# Nanobody design against an Erythrobacter DUF4402 domain-containing protein

Target sequence: MLAPPALARDGTSASATGSASAAIVQPITVRALEDLLFGTLAIGTDASGSITVDPASGSVAFLGALRSVCGAGGCLAHPAVFGVTGEAGRRYRIDAPASAIANPVEGAGPALSVVDIQISVSSLPGNATIGLLDSNGEDRFRLGGTLQVPAGSPAGFYRADVEVVVTYD

Starting nanobody, numbered sequentially along the chain: EVQLVESGGGLVQPGGSLRLSCAASGYTVSIAVSGWYRQAPGKGREFVAAIYTNGSTDYADSVKGRFTISRDNSKNTVYLQMNSLRAEDTAVYYCAAVVRLGGVQLYWGQGTQVTVSS

Modelled complex:
């Protein structure tokens, strides 16, 4: 902020000169393009289970008593997809939680834990935390994880709420 | 290639203990979800325990408090400590893992027999 010039009075004067500089920085933004979905699932009362969604391939696997209602895993299950926009050619970091909560899309069933959250970055395959904005200032990353489903959980469709933060590197 | 090899099964009296081992090769256990299943004669394969990459664990109700799943990342091995064994724990025990190698897939071991009888 420049100092304002001083007002002159009778027999006196004052002035000030200051330097100002500014760098125009294109802000980095992230937008959820697709939600992390675990699909429609059912489980009995005798044992727990889990479903893992791979961020890179979109493939799924089940452990325990959990089953897809739609058949062999992956019906409607898919990774989350995030779009990143910012300064072309800049690197950025992705901060994602190690765990999150999945809620049933309908009804008042209990929140379930999502663990082992994993990231796959389109611009730098194999990287989990760093991306590179292209010549249009764009990149994408995908997010997967493992939904833990206790025995006796209501059958239903579960969607994870995952908050991610991106920052210039 | 992914391989899971169970060991440590055997004959034990009720109330006794056994420790099962699952030696893994072709992947790193610290980045996989691992589990144990069991199959009694004439029954389907049922879930026993899981350990996730973050170290959290999960158990079937029938074994909670008696069985403990663990892993040793330096030995690339998953364990199942079975205490207070009962006749109904008699089964073939299988190691399983959800492994990320270009995609995610469930792999199985060959199984180890546990027999609980007096």
């Amino acid at each position: 902020m420049l100092a304002p010039p001083a007002l002159a009075r009778d027999g006196t004067s004052a002035s000030a000169t200051g330097s100002a500089s500014a760098a125009i920085v294109q802000p980095i933004t992230v937008r959820a393009l697709e939600d992390l979905l675990f699909g429609t699932l059912a489980i009995g009362t005798d044992a727990s289970g889990s479903i893992t969604v791979d961020p890179a391939s979109g493939s799924v696997a089940f452990l325990g008593a959990l089953r897809s209602v739609c058949g062999a895993g992956g019906c409607l299950a898919h990774p989350a997809v995030f779009g990143v926009t910012g300064e072309a050619g800049r690197r950025y970091r992705i901060d994602a939680p190690a765990s999150a909560i999945a809620n049933p899309v309908e009804g008042a069933g209990p929140a379930l834990s999502v663990v082992d959250i994993q990231i796959s970055v389109s611009s730098l395959p194999g990287n989990a935390t760093i991306g590179l904005l292209d010549s249009n200032g764009e990149d994408r990353f995908r997010l997967g994880g493992t939904l833990q489903v206790p025995a006796g959980s209501p059958a239903g469709f579960y969607r994870a709420d995952v908050e991610v933060v991106v920052t210039y590197d | 290639e992914v391989q899971l090899v169970e060991s440590g099964g055997g004959l034990v009296q009720p109330g006794g203990s056994l420790r099962l081992s699952c030696a893994a090769s072709g992947y790193t256990v610290s980045i996989a979800v691992s589990g144990w299943y069991r199959q009694a004669p004439g029954k389907g394969r049922e879930f026993v325990a899981a350990i996730y990459t973050n170290g959290s664990t999960d158990y079937a109700d029938s074994v909670k408090g008696r069985f403990t799943i663990s892993r040793d990342n330096s030995k690339n091995t998953v364990y199942l400590q079975m205490n207070s064994l009962r006749a109904e724990d008699t089964a073939v025990y299988y190691c399983a893992a959800v492994v990320r190698l270009g995609g995610v897939q469930l792999y199985w071991g060959q199984g180890t027999q546990v027999t609980v009888s007096s």

All structures and effects on binding here are computed predictions, not measurements.

## Design 1: S56→Y

The baseline, the best design so far, begins as the starting nanobody. Its CDR2 residue S56 grazes target Q148. What verdict describes the predicted effect of S56→Y on binding?

Result: Decline, and a large one. No reliable pose emerges, so the baseline stands. Serine's faint contact does not explain the loss.

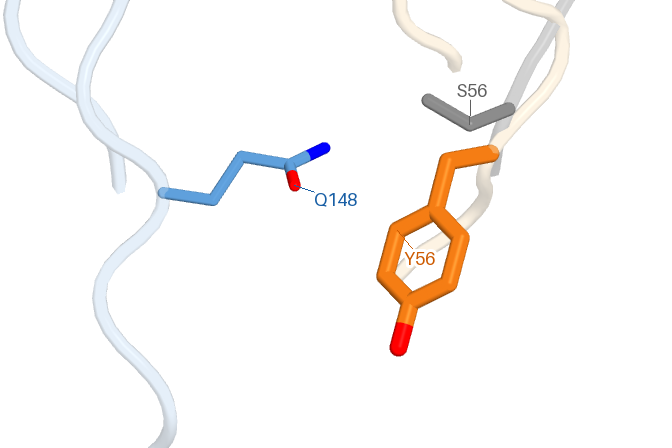
S56→Y beside target Q148, with the old side chain gray, the new one orange and target residues blue. The close-ups each come from a single predicted structure, whose polar contacts are dashed; the text follows the consensus of the predictions, so the two can differ.

## Design 2: Y52→N/V104→Y

In CDR2, Y52 rests against target S50, V115, T146 and Q148. In CDR3, V104 contacts target T52, D54, S59, V60 and A61, with a backbone hydrogen bond to S59. If the baseline acquires Y52→N/V104→Y, which way does predicted binding move?

Result: Sharply downward, and the baseline stays. The complex becomes uncertain. Asparagine may cover too little surface, or tyrosine may crowd valine's site.

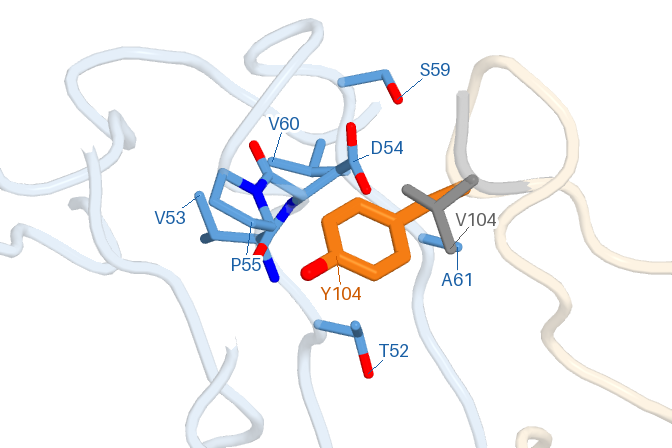
V104→Y, overlaid on the earlier pose, among target T52, D54, S59, V60 and A61.

## Design 3: I51→F

I51 in CDR2 has no consistent contact with the target. Might I51→F be expected to bind more poorly?

Result: Yes, poorer binding is expected, and the change is dropped. No dependable pose remains to explain why, though the larger ring may disturb the nanobody's own packing.

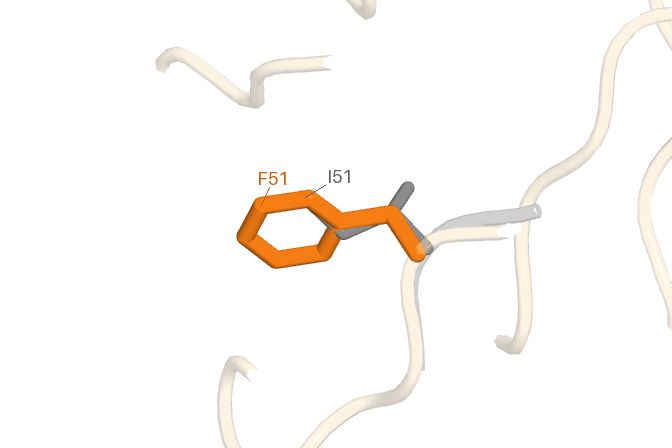
I51→F, with no target residue close enough to draw.

## Design 4: Y52→N/V98→L

Binder Y52 lies against target S50, V115, T146 and Q148, while V98 in CDR3 meets target T52, A61 and L63. Does Y52→N/V98→L compromise predicted binding relative to the baseline?

Result: Yes, severely, so neither change is kept. The binder has no clear placement. Sharing Y52→N with design 2 casts suspicion on the lost ring, but neither design isolates it.

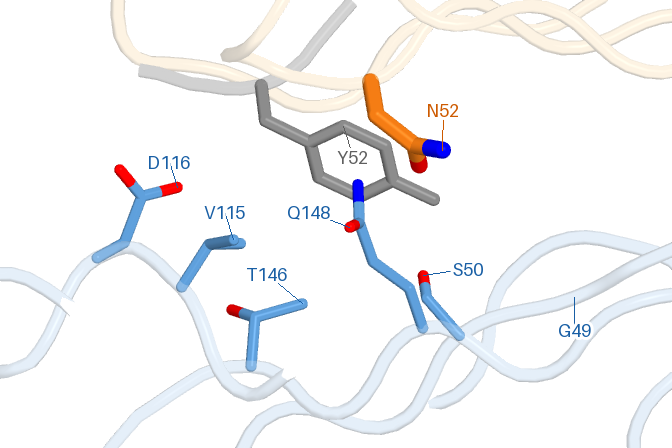
Y52→N near target S50, V115, T146 and Q148.

## Design 5: S56→K/G103→I

Binder S56 brushes target Q148, and G103 in CDR3 skims target D54, S57 and S59. What is the expected binding consequence of S56→K/G103→I?

Result: Decline, a steep one, leaving the baseline in place. The pose is unresolved. Branched isoleucine may resist a loop shape that glycine allows, although lysine could also be responsible.

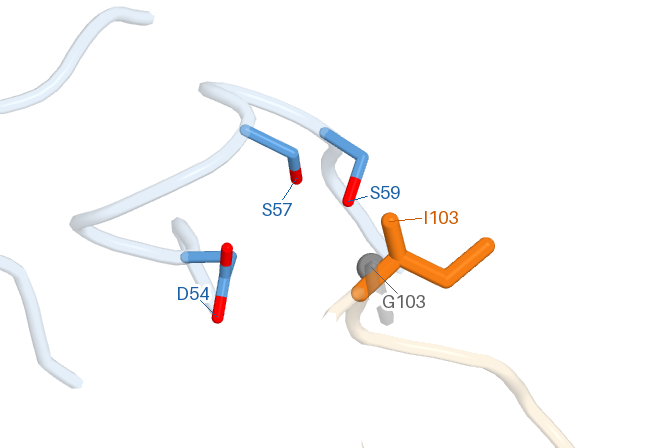
G103→I beside target D54, S57 and S59.

## Design 6: D58→S/R100→Y/V104→Y

D58 in CDR2 hydrogen-bonds to target S48. R100 in CDR3 lightly touches target D54 and Q118, and binder V104 sits against target T52, D54 and S59 through A61. Where would D58→S/R100→Y/V104→Y send modelled binding?

Result: Far downward, so all three are discarded. No convincing complex forms. Two new rings may overcrowd CDR3, and removing arginine's charge may cost attraction to the acidic target.

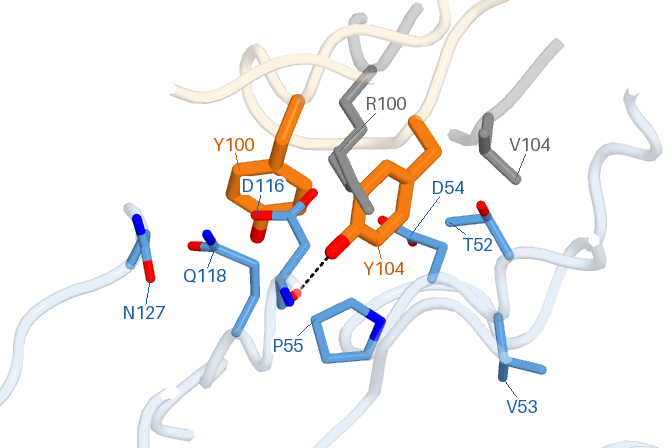
V104→Y and R100→Y with target T52, D54, D116 and Q118.

## Design 7: R100→T

Binder R100 only just reaches target D54 and Q118. Might R100→T alone be expected to bind more poorly?

Result: Yes, much poorer binding is expected, and R100 stays. The variant has no trustworthy pose. Arginine's long, positive side chain may complement nearby target aspartates in a way that short, neutral threonine cannot.

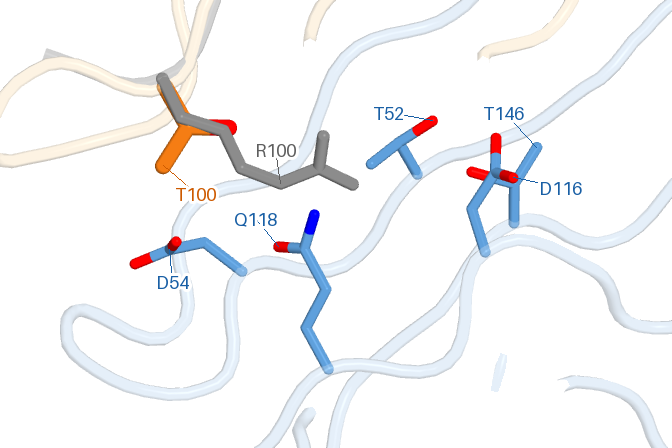
R100→T near target D54, D116 and Q118.

## Design 8: S56→G/D58→N

In CDR2, S56 grazes target Q148 and D58 hydrogen-bonds to target S48. Does S56→G/D58→N compromise computed binding?

Result: Yes, greatly, and the baseline holds. The binder's position becomes uncertain. Asparagine can still form hydrogen bonds, so the old contacts offer no clear explanation; glycine might loosen the loop.

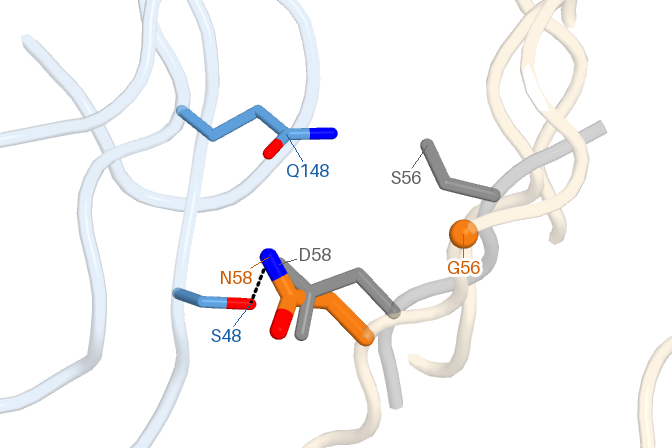
D58→N and S56→G with target S48 and Q148.

## Design 9: V33→G/T53→V/Y59→N

V33 in CDR1 skims target T52, L63, D116 and T146. In CDR2, T53 presses against target D116, hydrogen-bonding through both backbone and side chain, while Y59 brushes target S48. Which word describes the predicted binding effect of V33→G/T53→V/Y59→N?

Result: Improvement. All three changes enter the baseline. G33 grazes target L63, V53 meets target D116 without the hydrogen bonds, and N59 brushes target D46. Binder A50 and Y52 gain packing against target L63, while Y52 leaves target T146. Binder D61 approaches the like-charged target D46.

Less bulk at position 33 may let the binder settle around the target's hydrophobic L63, but no change can be credited alone.

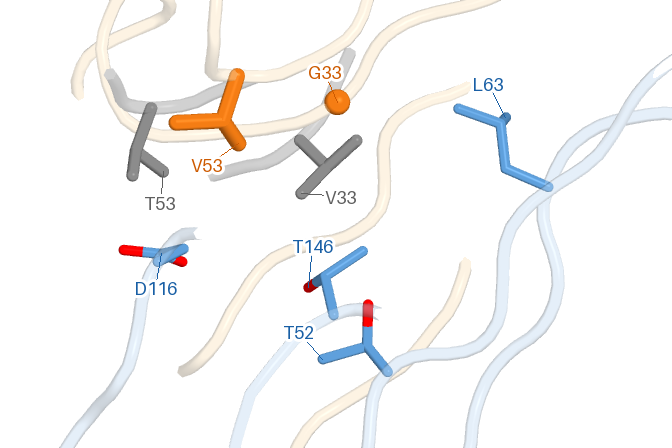
T53→V and V33→G with target T52, L63, D116 and T146.

## Design 10: Y52→T/G103→M/Q105→R

Binder Y52 now rests on target S50 and L63. In CDR3, G103 skims target D54, S57 and S59, and Q105 grazes target A61. If the baseline gains Y52→T/G103→M/Q105→R, which way does predicted binding go?

Result: Steeply downward, and nothing carries forward. No credible pose appears. Threonine probably cannot replace the ring's broad contact, though either CDR3 change may contribute.

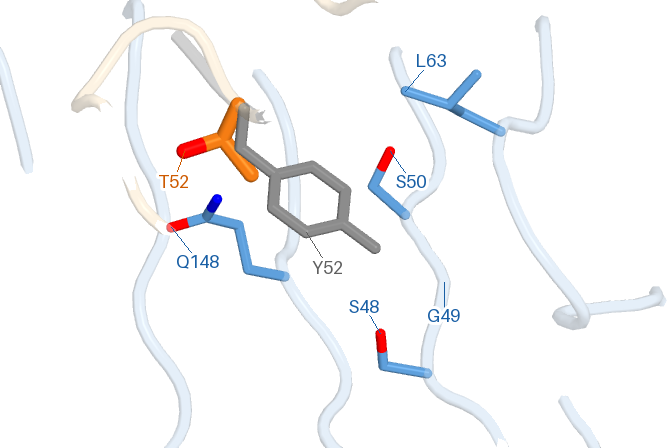
Y52→T, overlaid on the earlier pose, near target S48, S50, L63 and Q148.

## Design 11: G33→N/G103→F/L106→W

Binder G33 lightly touches target L63, as binder G103 does target D54, S57 and S59. L106 in CDR3 brushes target A61, F62 and L63. Might G33→N/G103→F/L106→W bind more poorly?

Result: Yes, far poorer binding is expected, so the baseline remains. The complex is unresolved. Every change adds bulk close to the target, which suggests crowding.

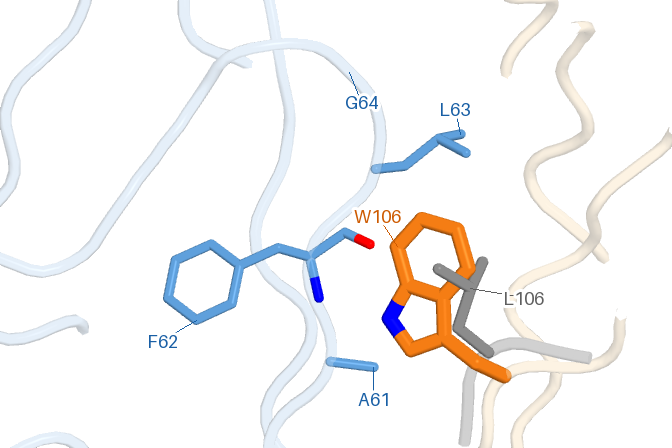
L106→W, overlaid on the earlier pose, beside target A61 through G64.

## Design 12: V53→M/S56→Y

Binder V53 lies against target D116, and binder S56 grazes target Q148. Does V53→M/S56→Y compromise predicted binding relative to the baseline?

Result: No, it roughly matches the baseline, which is retained. M53 contacts target D116 and Q118, with a backbone hydrogen bond to D116, and Y56 covers target V115.

Binder Y52 trades target L63 for T146 and hydrogen-bonds to target S50. Binder F47 replaces D58 in packing against target S48, and binder D61 moves away from target D46. These gains and losses plausibly cancel.

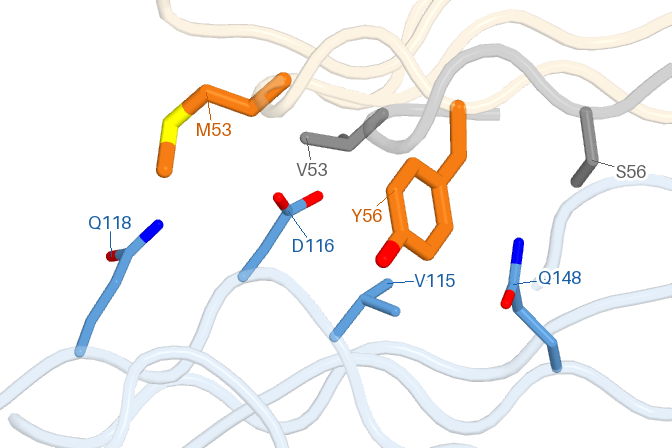
V53→M and S56→Y with target V115, D116, Q118 and Q148.

## Design 13: L106→Q

Binder L106 makes only glancing contact with target A61, F62 and L63. What verdict captures the modelled binding effect of L106→Q?

Result: Decline, by a wide margin, so L106 stays. No reliable pose is found. A polar amide probably suits this nonpolar stretch less well than leucine, which may also support CDR3's shape.

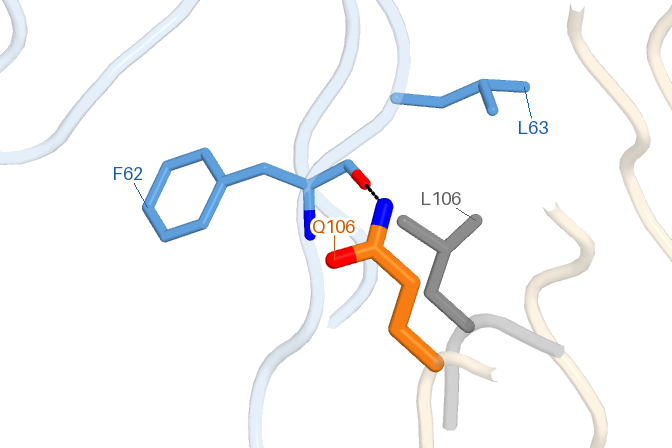
L106→Q beside target F62 and L63.

## Design 14: G33→F/V98→I/R100→T

Binder G33 brushes target L63, and binder V98 sits against target A61 and L63. In this baseline, R100 forms a salt bridge with target D116 and leans on target Q118. Which way would G33→F/V98→I/R100→T move predicted binding?

Result: Strongly downward, leaving the baseline unchanged. The binder cannot be placed with confidence. Losing the salt bridge is a plausible cause, consistent with design 7, but extra bulk near target L63 may also matter.

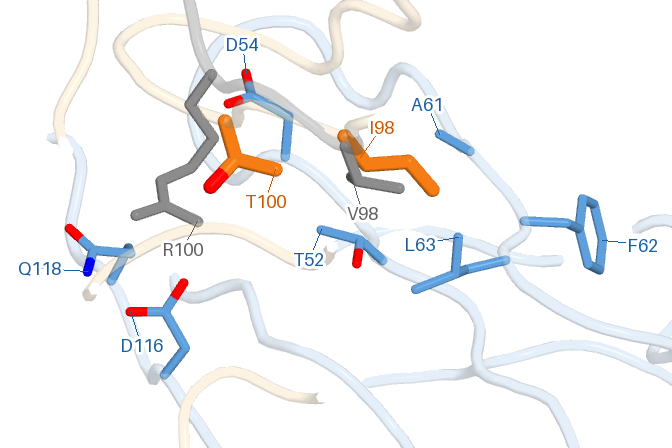
V98→I and R100→T, overlaid on the earlier pose, with target A61, L63, D116 and Q118.

## Design 15: D58→G/G102→S

Binder D58 rests against target S48 and hydrogen-bonds to it, while G102 in CDR3 has no stable target contact. Might D58→G/G102→S be expected to bind more poorly?

Result: No, it is predicted to bind better and becomes the baseline. G58 only grazes target S48, and S102 brushes target D54 and S57. These faint contacts do not explain the gain. Removing aspartate may spare the cost of burying a charge, but the two changes are not separated.

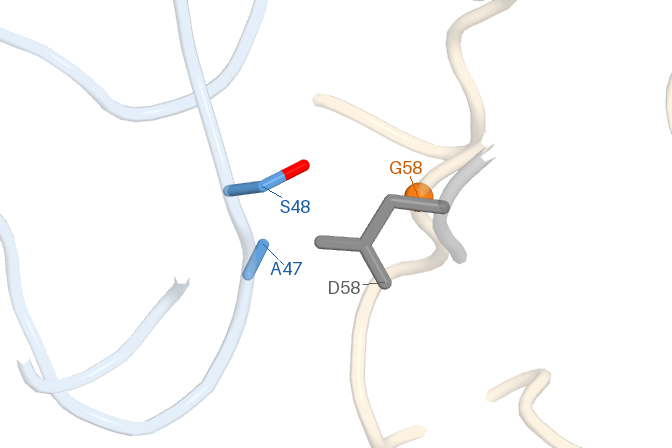
D58→G beside target A47 and S48.

## Design 16: G33→Y/S34→G/S102→N

G33 and S34 in CDR1 both skim target L63, and binder S102 lightly touches target D54 and S57. Does G33→Y/S34→G/S102→N compromise computed binding?

Result: Yes, heavily, so the baseline is kept. No dependable pose emerges. As in designs 11 and 14, enlarging position 33 may crowd target L63, though other changes always accompany it.

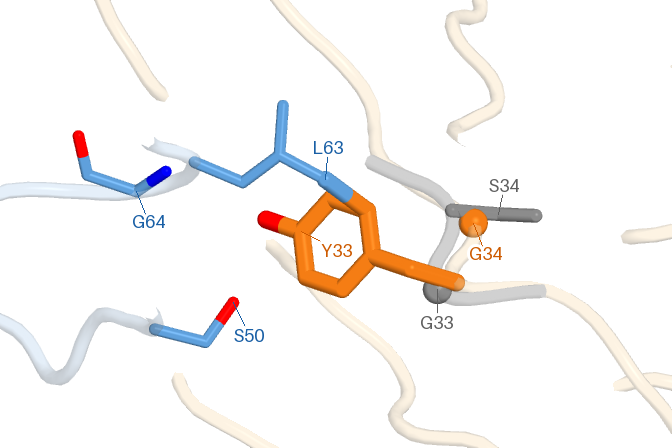
G33→Y and S34→G near target S50, L63 and G64.

## Design 17: S56→Y

Binder S56 still grazes target Q148. What is the predicted binding consequence of S56→Y on the present baseline?

Result: Improvement, and a large one, making this the baseline. Y56 lies against target P150. Binder F47 gains contact with target A65 and binder N54 with target Q148, while binder D61 loses a backbone hydrogen bond to target D46.

Aromatic rings pack well against proline. Yet the same change is strongly unfavorable in design 1 and part of a neutral pair in design 12, so the accumulated changes probably position the ring to reach P150.

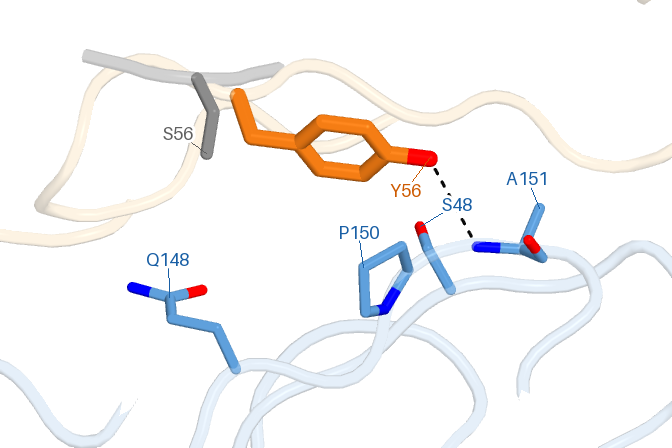
S56→Y with target S48, Q148, P150 and A151.

## What the predictions favor

Design 17 is the best overall, with a confidently modelled interface and far better predicted binding than the start. It carries V33→G/T53→V/S56→Y/D58→G/Y59→N/G102→S.

Final sequence: EVQLVESGGGLVQPGGSLRLSCAASGYTVSIAGSGWYRQAPGKGREFVAAIYVNGYTGNADSVKGRFTISRDNSKNTVYLQMNSLRAEDTAVYYCAAVVRLSGVQLYWGQGTQVTVSS

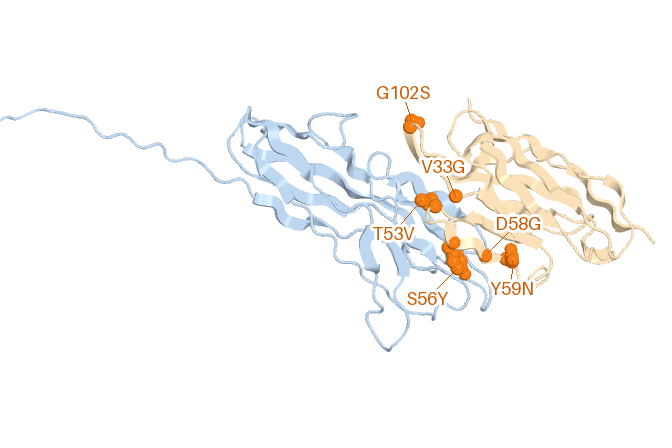
The final complex, with the target pale blue, the binder pale orange and side chains that differ from the start as orange spheres.

The predictions favor compact nonpolar side chains along the target strand from S59 to L63: binder A50, V98 and V104, with L106 alongside. Framework Y37 hydrogen-bonds to the backbone of target G64, and framework F47 covers target G64 and A65.

In CDR2, they favor tyrosine at 52, spanning target S48 through S50, L63 and Q148, while binder V53 and N54 meet target V115 and Q148, respectively. Tyrosine at 56 is favored where it can reach target P150. The starting hydrogen bonds from binder T53 and D58 appear dispensable.

The predictions argue against binder I51→F, R100→T and L106→Q, each unfavorable alone, so keeping arginine at 100 and leucine at 106 looks prudent even where their contacts seem light. Less certainly, because the evidence comes from combined changes, they disfavor shrinking binder Y52 or adding bulk at binder positions 33, 98, 103 and 104.